Designing a minibinder against the repressor CsoR

The target is CsoR, the repressor of the copZA operon, with the sequence: MRYSFEDGRLYLHRTREEKDDLQRRLRRIEGQARGLQQMIEDDRHCLDDVQQLNALTAAAREVALLVIASHLETCVEFAVEAQDGQVAVQEMVSCLRAAMRQTG

The starting design is a 91-residue minibinder: MEKEKKEVIKKFISVIQKIAPLLLFEEYFSKEEYEKLGFDKSFEEAKKELAELLFKAAKLLSKEERLEILEKVLAEFFEMKDFFEEELEEN

In silico complex, binder last:
């Protein structure tokens, strides 16, 4: 089963391959953060620090897009299997609304 | 089939693009203002349209095609959010 539905929420159950891809991307982000820590320690030029921060932010945003897109696609699968487009849309909207929140 | 597929793709993108600003407006309008401006009714209509489109998208598009479309519209969704927030910042 690719997902479970509990208490009105859809939980995606990723394959090992999908998890490994996300973990690889997160490890890259971790390395970028460690590099920035060293740049700060070394008093690197402000523009170098800012460029590294921009790269880190872009990488994090790419991971967020992948996480959200896979969840929305799983909502499509749920709609077909449950024969319930309304509940699927409610789940999609909830996910998009959470992504829109500034405070979480 | 190819024409139907292109039509479903266009509608799927269009309806998500309708929903995006309505969700953004939830962040910036009170519930009373949101309803007074009619955004609640527009949102319900868009959700109904999306519910009908999900079955067509599942039938006519592969999983990979659906993912590509969703990734694209999500990127546009976040760009719209960034633009709107910049316009609301005090100068």
């Amino acid at each position: 089963m690719r997902y479970s539905f509990e208490d009105g929420r859809l939980y995606l159950h990723r394959t090992r391959e999908e998890k490994d891809d996300l973990q690889r991307r997160l490890r890259r982000i971790e390395g970028q953060a460690r590099g920035l820590q060293q740049m700060i320690e070394d008093d690197r030029h402000c523009l170098d620090d800012v460029q590294q921060l921009n790269a880190l932010t872009a990488a994090a945003r790419e991971v967020a897009l992948l996480v959200i897109a896979s969840h929305l696609e799983t909502c499509v699968e749920f709609a077909v299997e449950a024969q319930d487009g309304q509940v699927a849309v409610q789940e999609m909207v909830s996910c998009l609304r959470a992504a829109m929140r500034q405070t979480g | 089939m190819e024409k139907e597929k292109k039509e479903v793709i266009k509608k799927f993108i269009s309806v998500i693009q309708k929903i995006a600003p309505l969700l953004l407006f939830e962040e910036y309008f009170s519930k009373e203002e949101y309803e007074k401006l009619g955004f609640d009714k527009s949102f319900e209509e868009a959700k109904k349209e999306l519910a009908e489109l999900l079955f067509k998208a599942a039938k006519l598009l592969s999983k990979e095609e659906r993912l590509e479309i969703l990734e694209k519209v999500l990127a546009e969704f976040f760009e719209m959010k960034d633009f709107f927030e910049e316009e609301l910042e005090e100068n």

The site is mostly helical and runs from the target's Arg61 to Thr103. It combines hydrophobic side chains, such as Leu65, Val89, Met92, Leu96 and Met100, with the charges of Arg61, Glu73, Glu77, Arg97 and Arg101. The binder meets it with helices 1, 3 and 4. All structures and outcomes here are computed from models of the interface, not measured. Each variant is built on and compared with the baseline, the best design so far.

We begin with L24M+E27W+Y28F+R66Y. In the binder's helix 1, Leu24 touches the target's Met100, Glu27 touches its Arg101, and Tyr28 has no regular partner. In helix 4, Arg66 forms a salt bridge with the target's Glu73 and lies against Val76. Predicted binding is greatly reduced, and the binder cannot be placed reliably. Losing the positive charge beside Glu73 may contribute, but there are no new contacts to check.

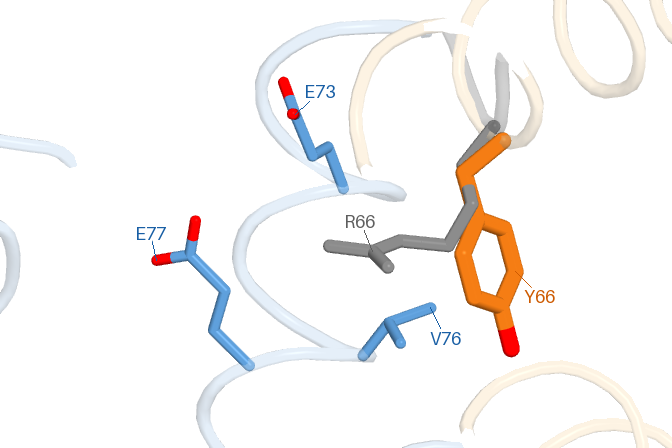
R66Y near the target's Glu73, Val76 and Glu77, with the old side chain gray, the new one orange and target residues blue. Dashes in these pictures mark polar contacts in a single prediction; the text follows the consensus of the predictions, so the two can differ.

E71K+L74V+K81E alters the binder's helix 4. Glu71 only grazes the target's Leu66 and Ala69, Leu74 contacts its Ile68, Ala69 and Leu72, and Lys81 rests on its Met100. This variant outperforms the start in silico and becomes the baseline. Lys71 now lies across the target's Leu65, Leu66 and Ala69, Val74 trades Leu72 for Leu65, and Glu81 keeps Met100 while hydrogen bonding to Thr103. Lysine's long hydrocarbon stem probably suits this nonpolar patch, and an acid may sit better near the target's Arg101, though no single replacement can be credited.

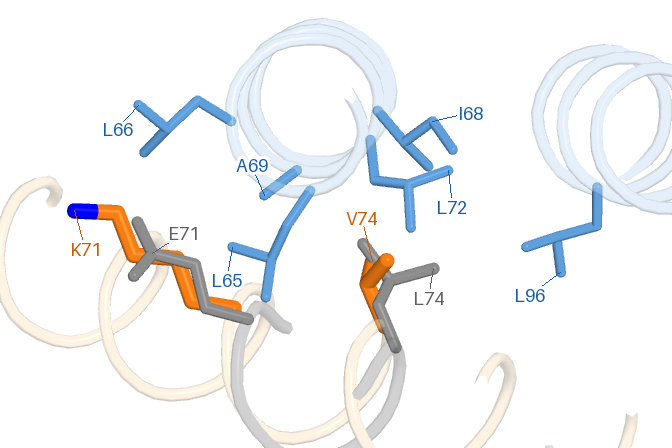
L74V and E71K beside the target's Leu65, Leu66, Ile68, Ala69 and Leu72.

In E26A+L50V+K71V+A75L, the binder's Glu26 starts out paired with the target's Arg97, and Leu50, in helix 3, sits on its Val89 and Met92. Lys71 covers the patch just described, while Ala75 brushes the target's Leu65. The variant is predicted to bind far worse, with no dependable model of the complex. Removing a salt bridge while shortening two contacting side chains is a plausible cause.

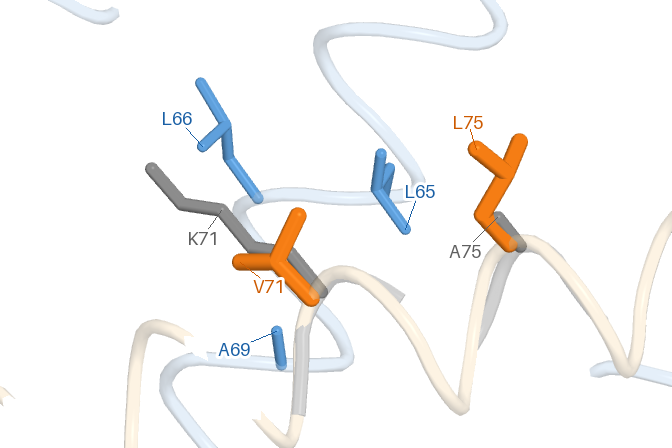
K71V and A75L with the target's Leu65, Leu66 and Ala69.

Next is I9R+E27H+K48N+L70S. The binder's Ile9, Glu27 and Lys48 have no lasting contacts in the baseline, and its Leu70 touches the target's Leu72 and Glu73. Predicted binding is improved, so all four replacements are carried into a new baseline. His27 hydrogen bonds to the target's Gln102 and Asn48 to its Gln86, Ser70 settles against Ala69, and Arg9 finds no partner. The binder's Arg66 also gains a salt bridge with the target's Glu77, and its Glu81 reaches Arg101. Glutamine both donates and accepts hydrogen bonds, so giving these two polar partners may explain part of the gain.

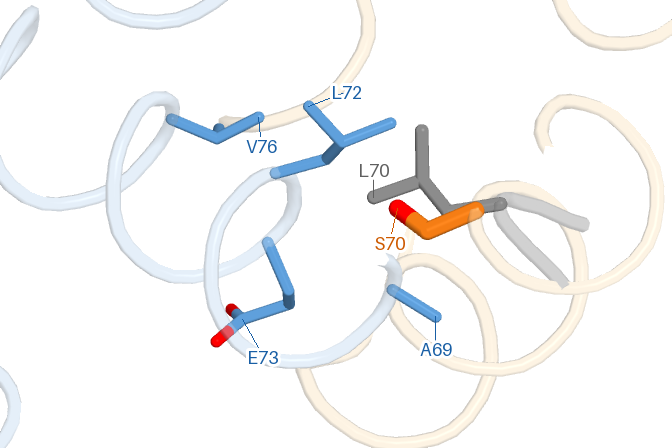
L70S among the target's Ala69, Leu72, Glu73 and Val76.

Consider K47E+F55P+S70A+F84M. The binder's Lys47 lies along the target's Val89 and Val93, Phe55 covers its Ala79, Val80 and Gly85, Ser70 touches its Ala69, and Phe84 is free of the target. In silico the variant underperforms by a wide margin. Glu47 loses Val93 and Pro55 scarcely reaches Val80, while Ala70 keeps its contact and Met84 makes none. Proline is a likely culprit, since it gives up the ring's coverage and lacks the backbone NH that a helix uses for hydrogen bonding.

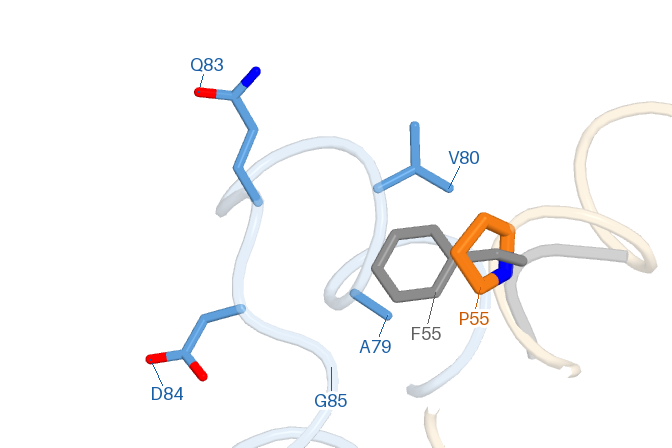
F55P near the target's Ala79, Val80 and Gly85.

N48F+L67E+E81S replaces the binder's Asn48, bonded to the target's Gln86; Leu67, against its Ala69 and Glu73; and Glu81, which touches its Met100 and bonds to the backbone of Arg101. Predicted binding is reduced. Phe48 hardly meets Gln86, Glu67 retains only Glu73, and Ser81 exchanges its partners for a hydrogen bond to Thr103. The lost bond to Gln86 and an acid placed beside an acid could both cost something.

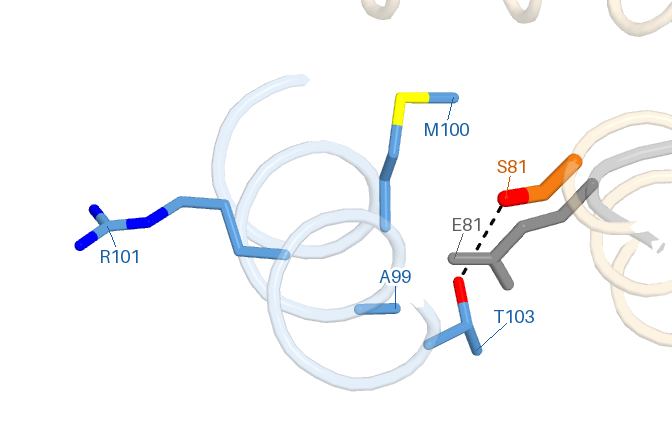
E81S with the target's Met100, Arg101 and Thr103.

Now take E26D+F43W+A75F+D82S. The binder's Glu26 and Asp82 form salt bridges with the target's Arg97 and Arg61 respectively, Phe43 rests on its Val93, and Ala75 skims its Leu65. The result is much worse predicted binding. Ser82 loses Arg61, and the binder's Lys47 leaves Val93. Yet Asp26 keeps its bridge, Trp43 still touches Val93 and Phe75 contacts Leu65. The missing charge pair or crowding by larger rings may matter, but the contacts do not fully explain so large a drop.

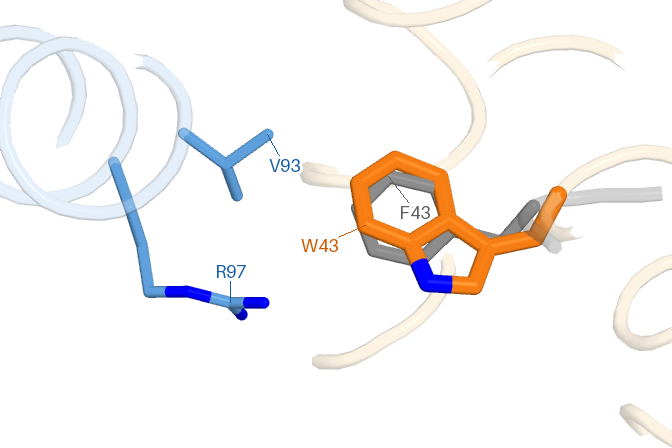
F43W beside the target's Val93 and Arg97.

In E26Q+L50A+F77Y+E85D, the binder's Glu26 and Glu85 are the partners of the target's Arg97 and Arg101. Leu50 contacts the target's Val89 and Met92, and Phe77 its Leu96 and Met100. This variant falls far short of the baseline in silico, and its position on the target is uncertain. The replacements look mild, but they remove a charge, strip back a leucine and bring a hydroxyl to a nonpolar surface, any of which could be responsible.

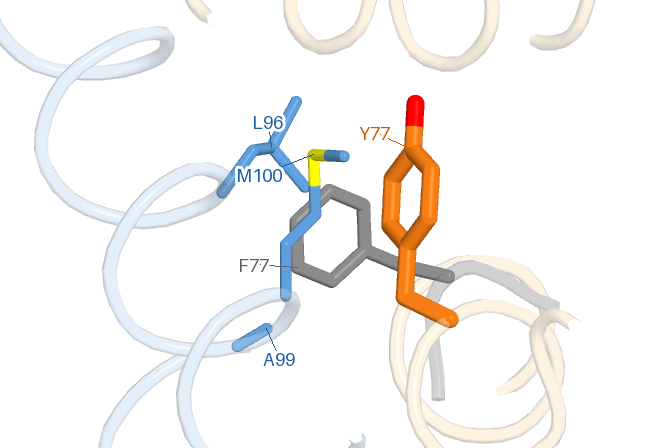
F77Y near the target's Leu96, Ala99 and Met100.

E26K+F43Q+F78Y changes the binder's Glu26, paired with the target's Arg97, and Phe43, on its Val93. It also changes Phe78, which nestles among the target's Arg61, Ala64, Leu65 and Ile68, with a backbone hydrogen bond to Arg61. Predicted binding is sharply reduced. Lys26 puts a positive charge next to Arg97, Gln43 loses contact, and Tyr78 meets its neighbors only faintly. The binder's Leu23 also slips from the target's Leu96, Arg97 and Met100 to Val93. Repulsion and loosened packing probably act together.

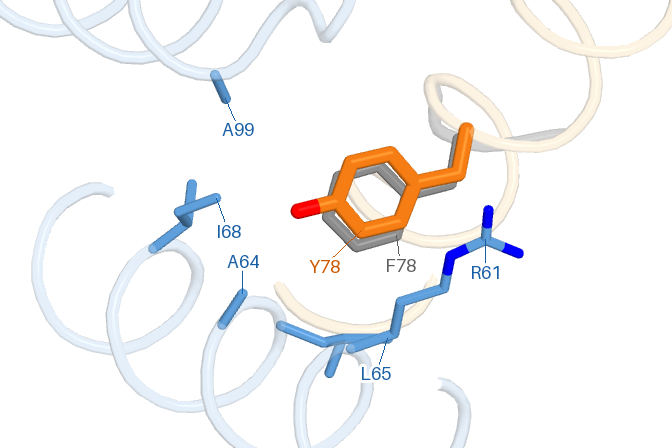
F78Y among the target's Arg61, Ala64, Leu65 and Ile68.

With L24V+F55P+K71E, the binder gives up Leu24 on the target's Met100, Phe55 on its Ala79, Val80 and Gly85, and Lys71 on its Leu65, Leu66 and Ala69. The variant is predicted to bind worse. Val24 holds on to Met100, but Pro55 again makes only a glancing contact with Val80, and Glu71 loses Leu66. The binder's Lys63 also loses its salt bridge with the target's Glu77. Thinner coverage at 55 and 71 is a reasonable explanation.

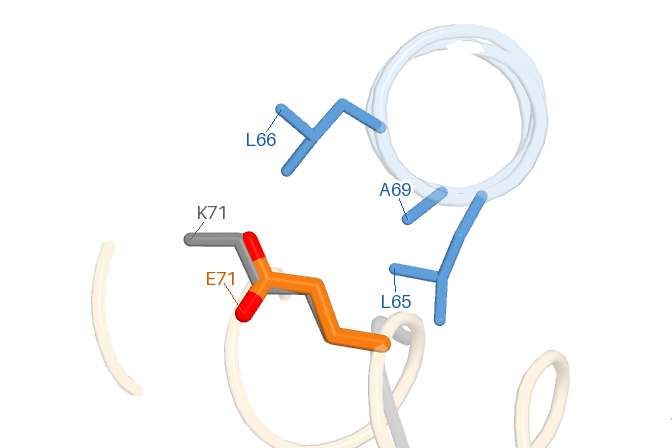
K71E with the target's Leu65, Leu66 and Ala69.

K6E+L24V+K56L pairs the same replacement of Leu24, on the target's Met100, with changes to two binder lysines that have no regular target partner. Predicted binding is essentially unchanged, and the baseline stays. Val24 still touches Met100, and Glu6 and Leu56 touch nothing on the target, although the binder's Leu23 and Phe78 shed some packing. Valine seems tolerable at 24, which points to the other replacements in the previous variant.

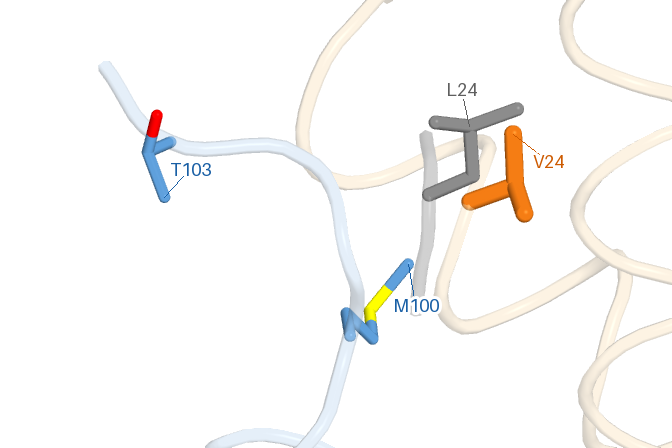
L24V beside the target's Met100 and Thr103.

L23M+F43L+L50Y+K63I spans all three contacting helices. The binder's Leu23 touches the target's Leu96, Arg97 and Met100, Phe43 its Val93, and Leu50 its Val89 and Met92, while Lys63 lies against its Glu73 and pairs with Glu77. The variant underperforms in silico. Met23 shifts to Val93 and Leu96, Leu43 loses contact, and Ile63 cannot form the salt bridge. Tyr50 adds the target's Ala88, but the binder's Leu54 loses both Ala88 and Met92, suggesting that the larger ring displaces its neighbor.

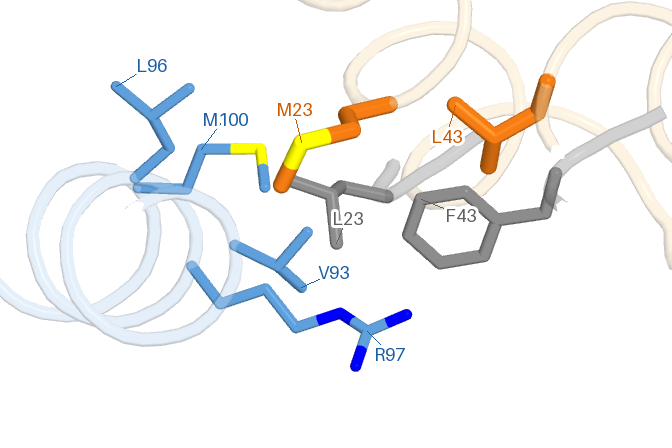
L23M and F43L near the target's Val93, Leu96, Arg97 and Met100.

In L54I+L67N+S70M, the binder's Leu54 initially contacts the target's Ala79, Ala88 and Met92, Leu67 its Ala69 and Glu73, and Ser70 its Ala69. The variant performs about as well as the baseline in silico and is not carried forward. Ile54 keeps Met92 and turns to Val76, Asn67 keeps only Glu73, and Met70 extends to Leu72 and Glu73. Gains and losses may cancel. Evidently the binder's position 70 need not be small.

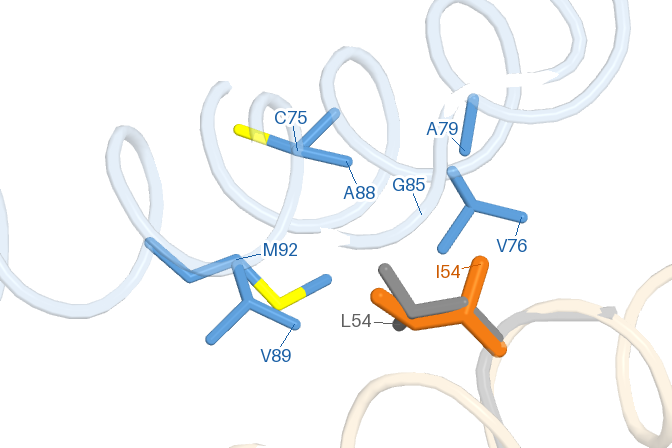
L54I among the target's Val76, Ala79, Ala88 and Met92.

R66S+L67I+E81D acts on helix 4. The binder's Arg66 bridges to the target's Glu73 and Glu77 and touches Val76, Leu67 meets its Ala69 and Glu73, and Glu81 its Met100 and Arg101. Here predicted binding is reduced. Ser66 hardly reaches the target and Ile67 loses Ala69, while Asp81 gains a salt bridge with Arg101. That new pair apparently cannot make up for the losses, of which the arginine is the most conspicuous.

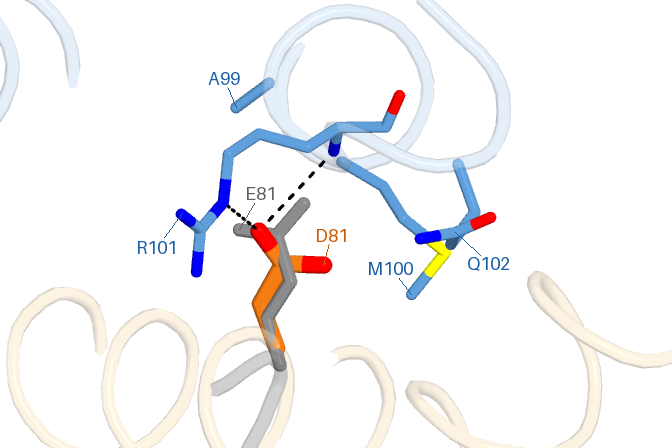
E81D with the target's Met100, Arg101 and Gln102.

F43L+F55P+L60Y+K72M replaces the binder's Phe43, on the target's Val93, and Phe55, on its Ala79, Val80 and Gly85, along with Leu60 and Lys72, which lack target partners. Worse binding is predicted. Leu43 only brushes the target's Arg97 and Pro55 its Val80, while Tyr60 and Met72 add no contacts. Losing the two rings is the likeliest reason.

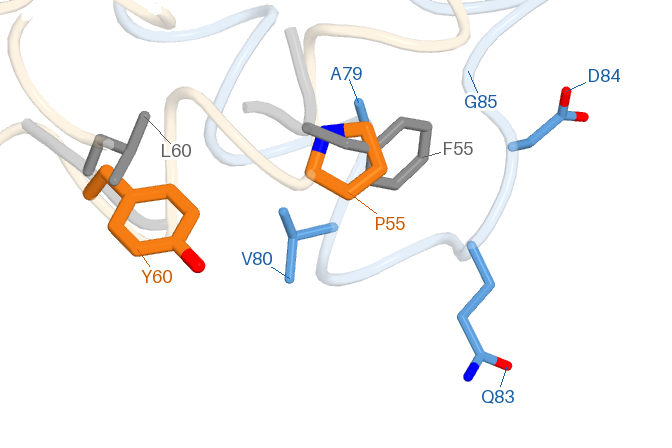
F55P and L60Y, shown with the target's Ala79, Val80 and Gly85.

E26R+F55L+E85V replaces the binder's Phe55, over that same patch, and its Glu26 and Glu85, paired with the target's Arg97 and Arg101. Predicted binding is greatly reduced. Arg26 faces the like charge of Arg97, Val85 loses contact, and Leu55 retains only Ala79. Broken charge pairs and a smaller hydrophobic footprint probably combine.

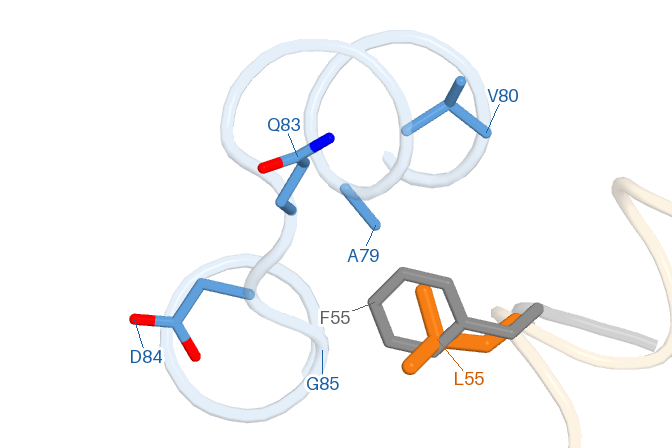
F55L near the target's Ala79, Val80 and Gly85.

The best design carries E71K+L74V+K81E and I9R+E27H+K48N+L70S. It is predicted to bind far better than the start, and its interface is modelled with confidence. Its sequence is: MEKEKKEVRKKFISVIQKIAPLLLFEHYFSKEEYEKLGFDKSFEEAKNELAELLFKAAKLLSKEERLEISKKVVAEFFEMEDFFEEELEEN

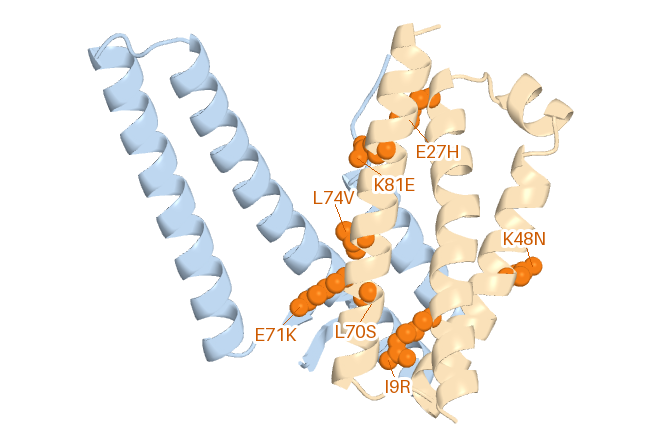
The final complex, with the target pale blue, the binder pale orange and side chains that differ from the start as orange spheres.

What does this target want? Since replacements always came in groups, the advice rests on patterns. The predictions favor phenylalanines at binder positions 43, 55, 77 and 78, covering respectively the target's Val93, its Ala79 and Val80, its Leu96 and Met100, and the pocket by its Leu65 and Ile68. They favor the binder's Leu23 near the target's Leu96 and Leu50 on its Val89 and Met92, with Lys71 and Val74 over its Leu65 and Ala69.

Around this packing, they favor matched charges: the binder's Glu26 for the target's Arg97, Asp82 for Arg61, Glu81 and Glu85 near Arg101, and Lys63 and Arg66 for Glu73 and Glu77. Every variant altering Glu26 fares far worse in silico, even with aspartate, which keeps the bridge. The binder's His27 and Asn48 supply hydrogen bonds to the target's glutamines, while binder positions 24, 54 and 70 allow some latitude. The predictions argue against proline at binder position 55, a positive charge facing the target's Arg97, shrinking the binder's Leu50 or enlarging its Ala75, and adding hydroxyls to the rings at 77 and 78.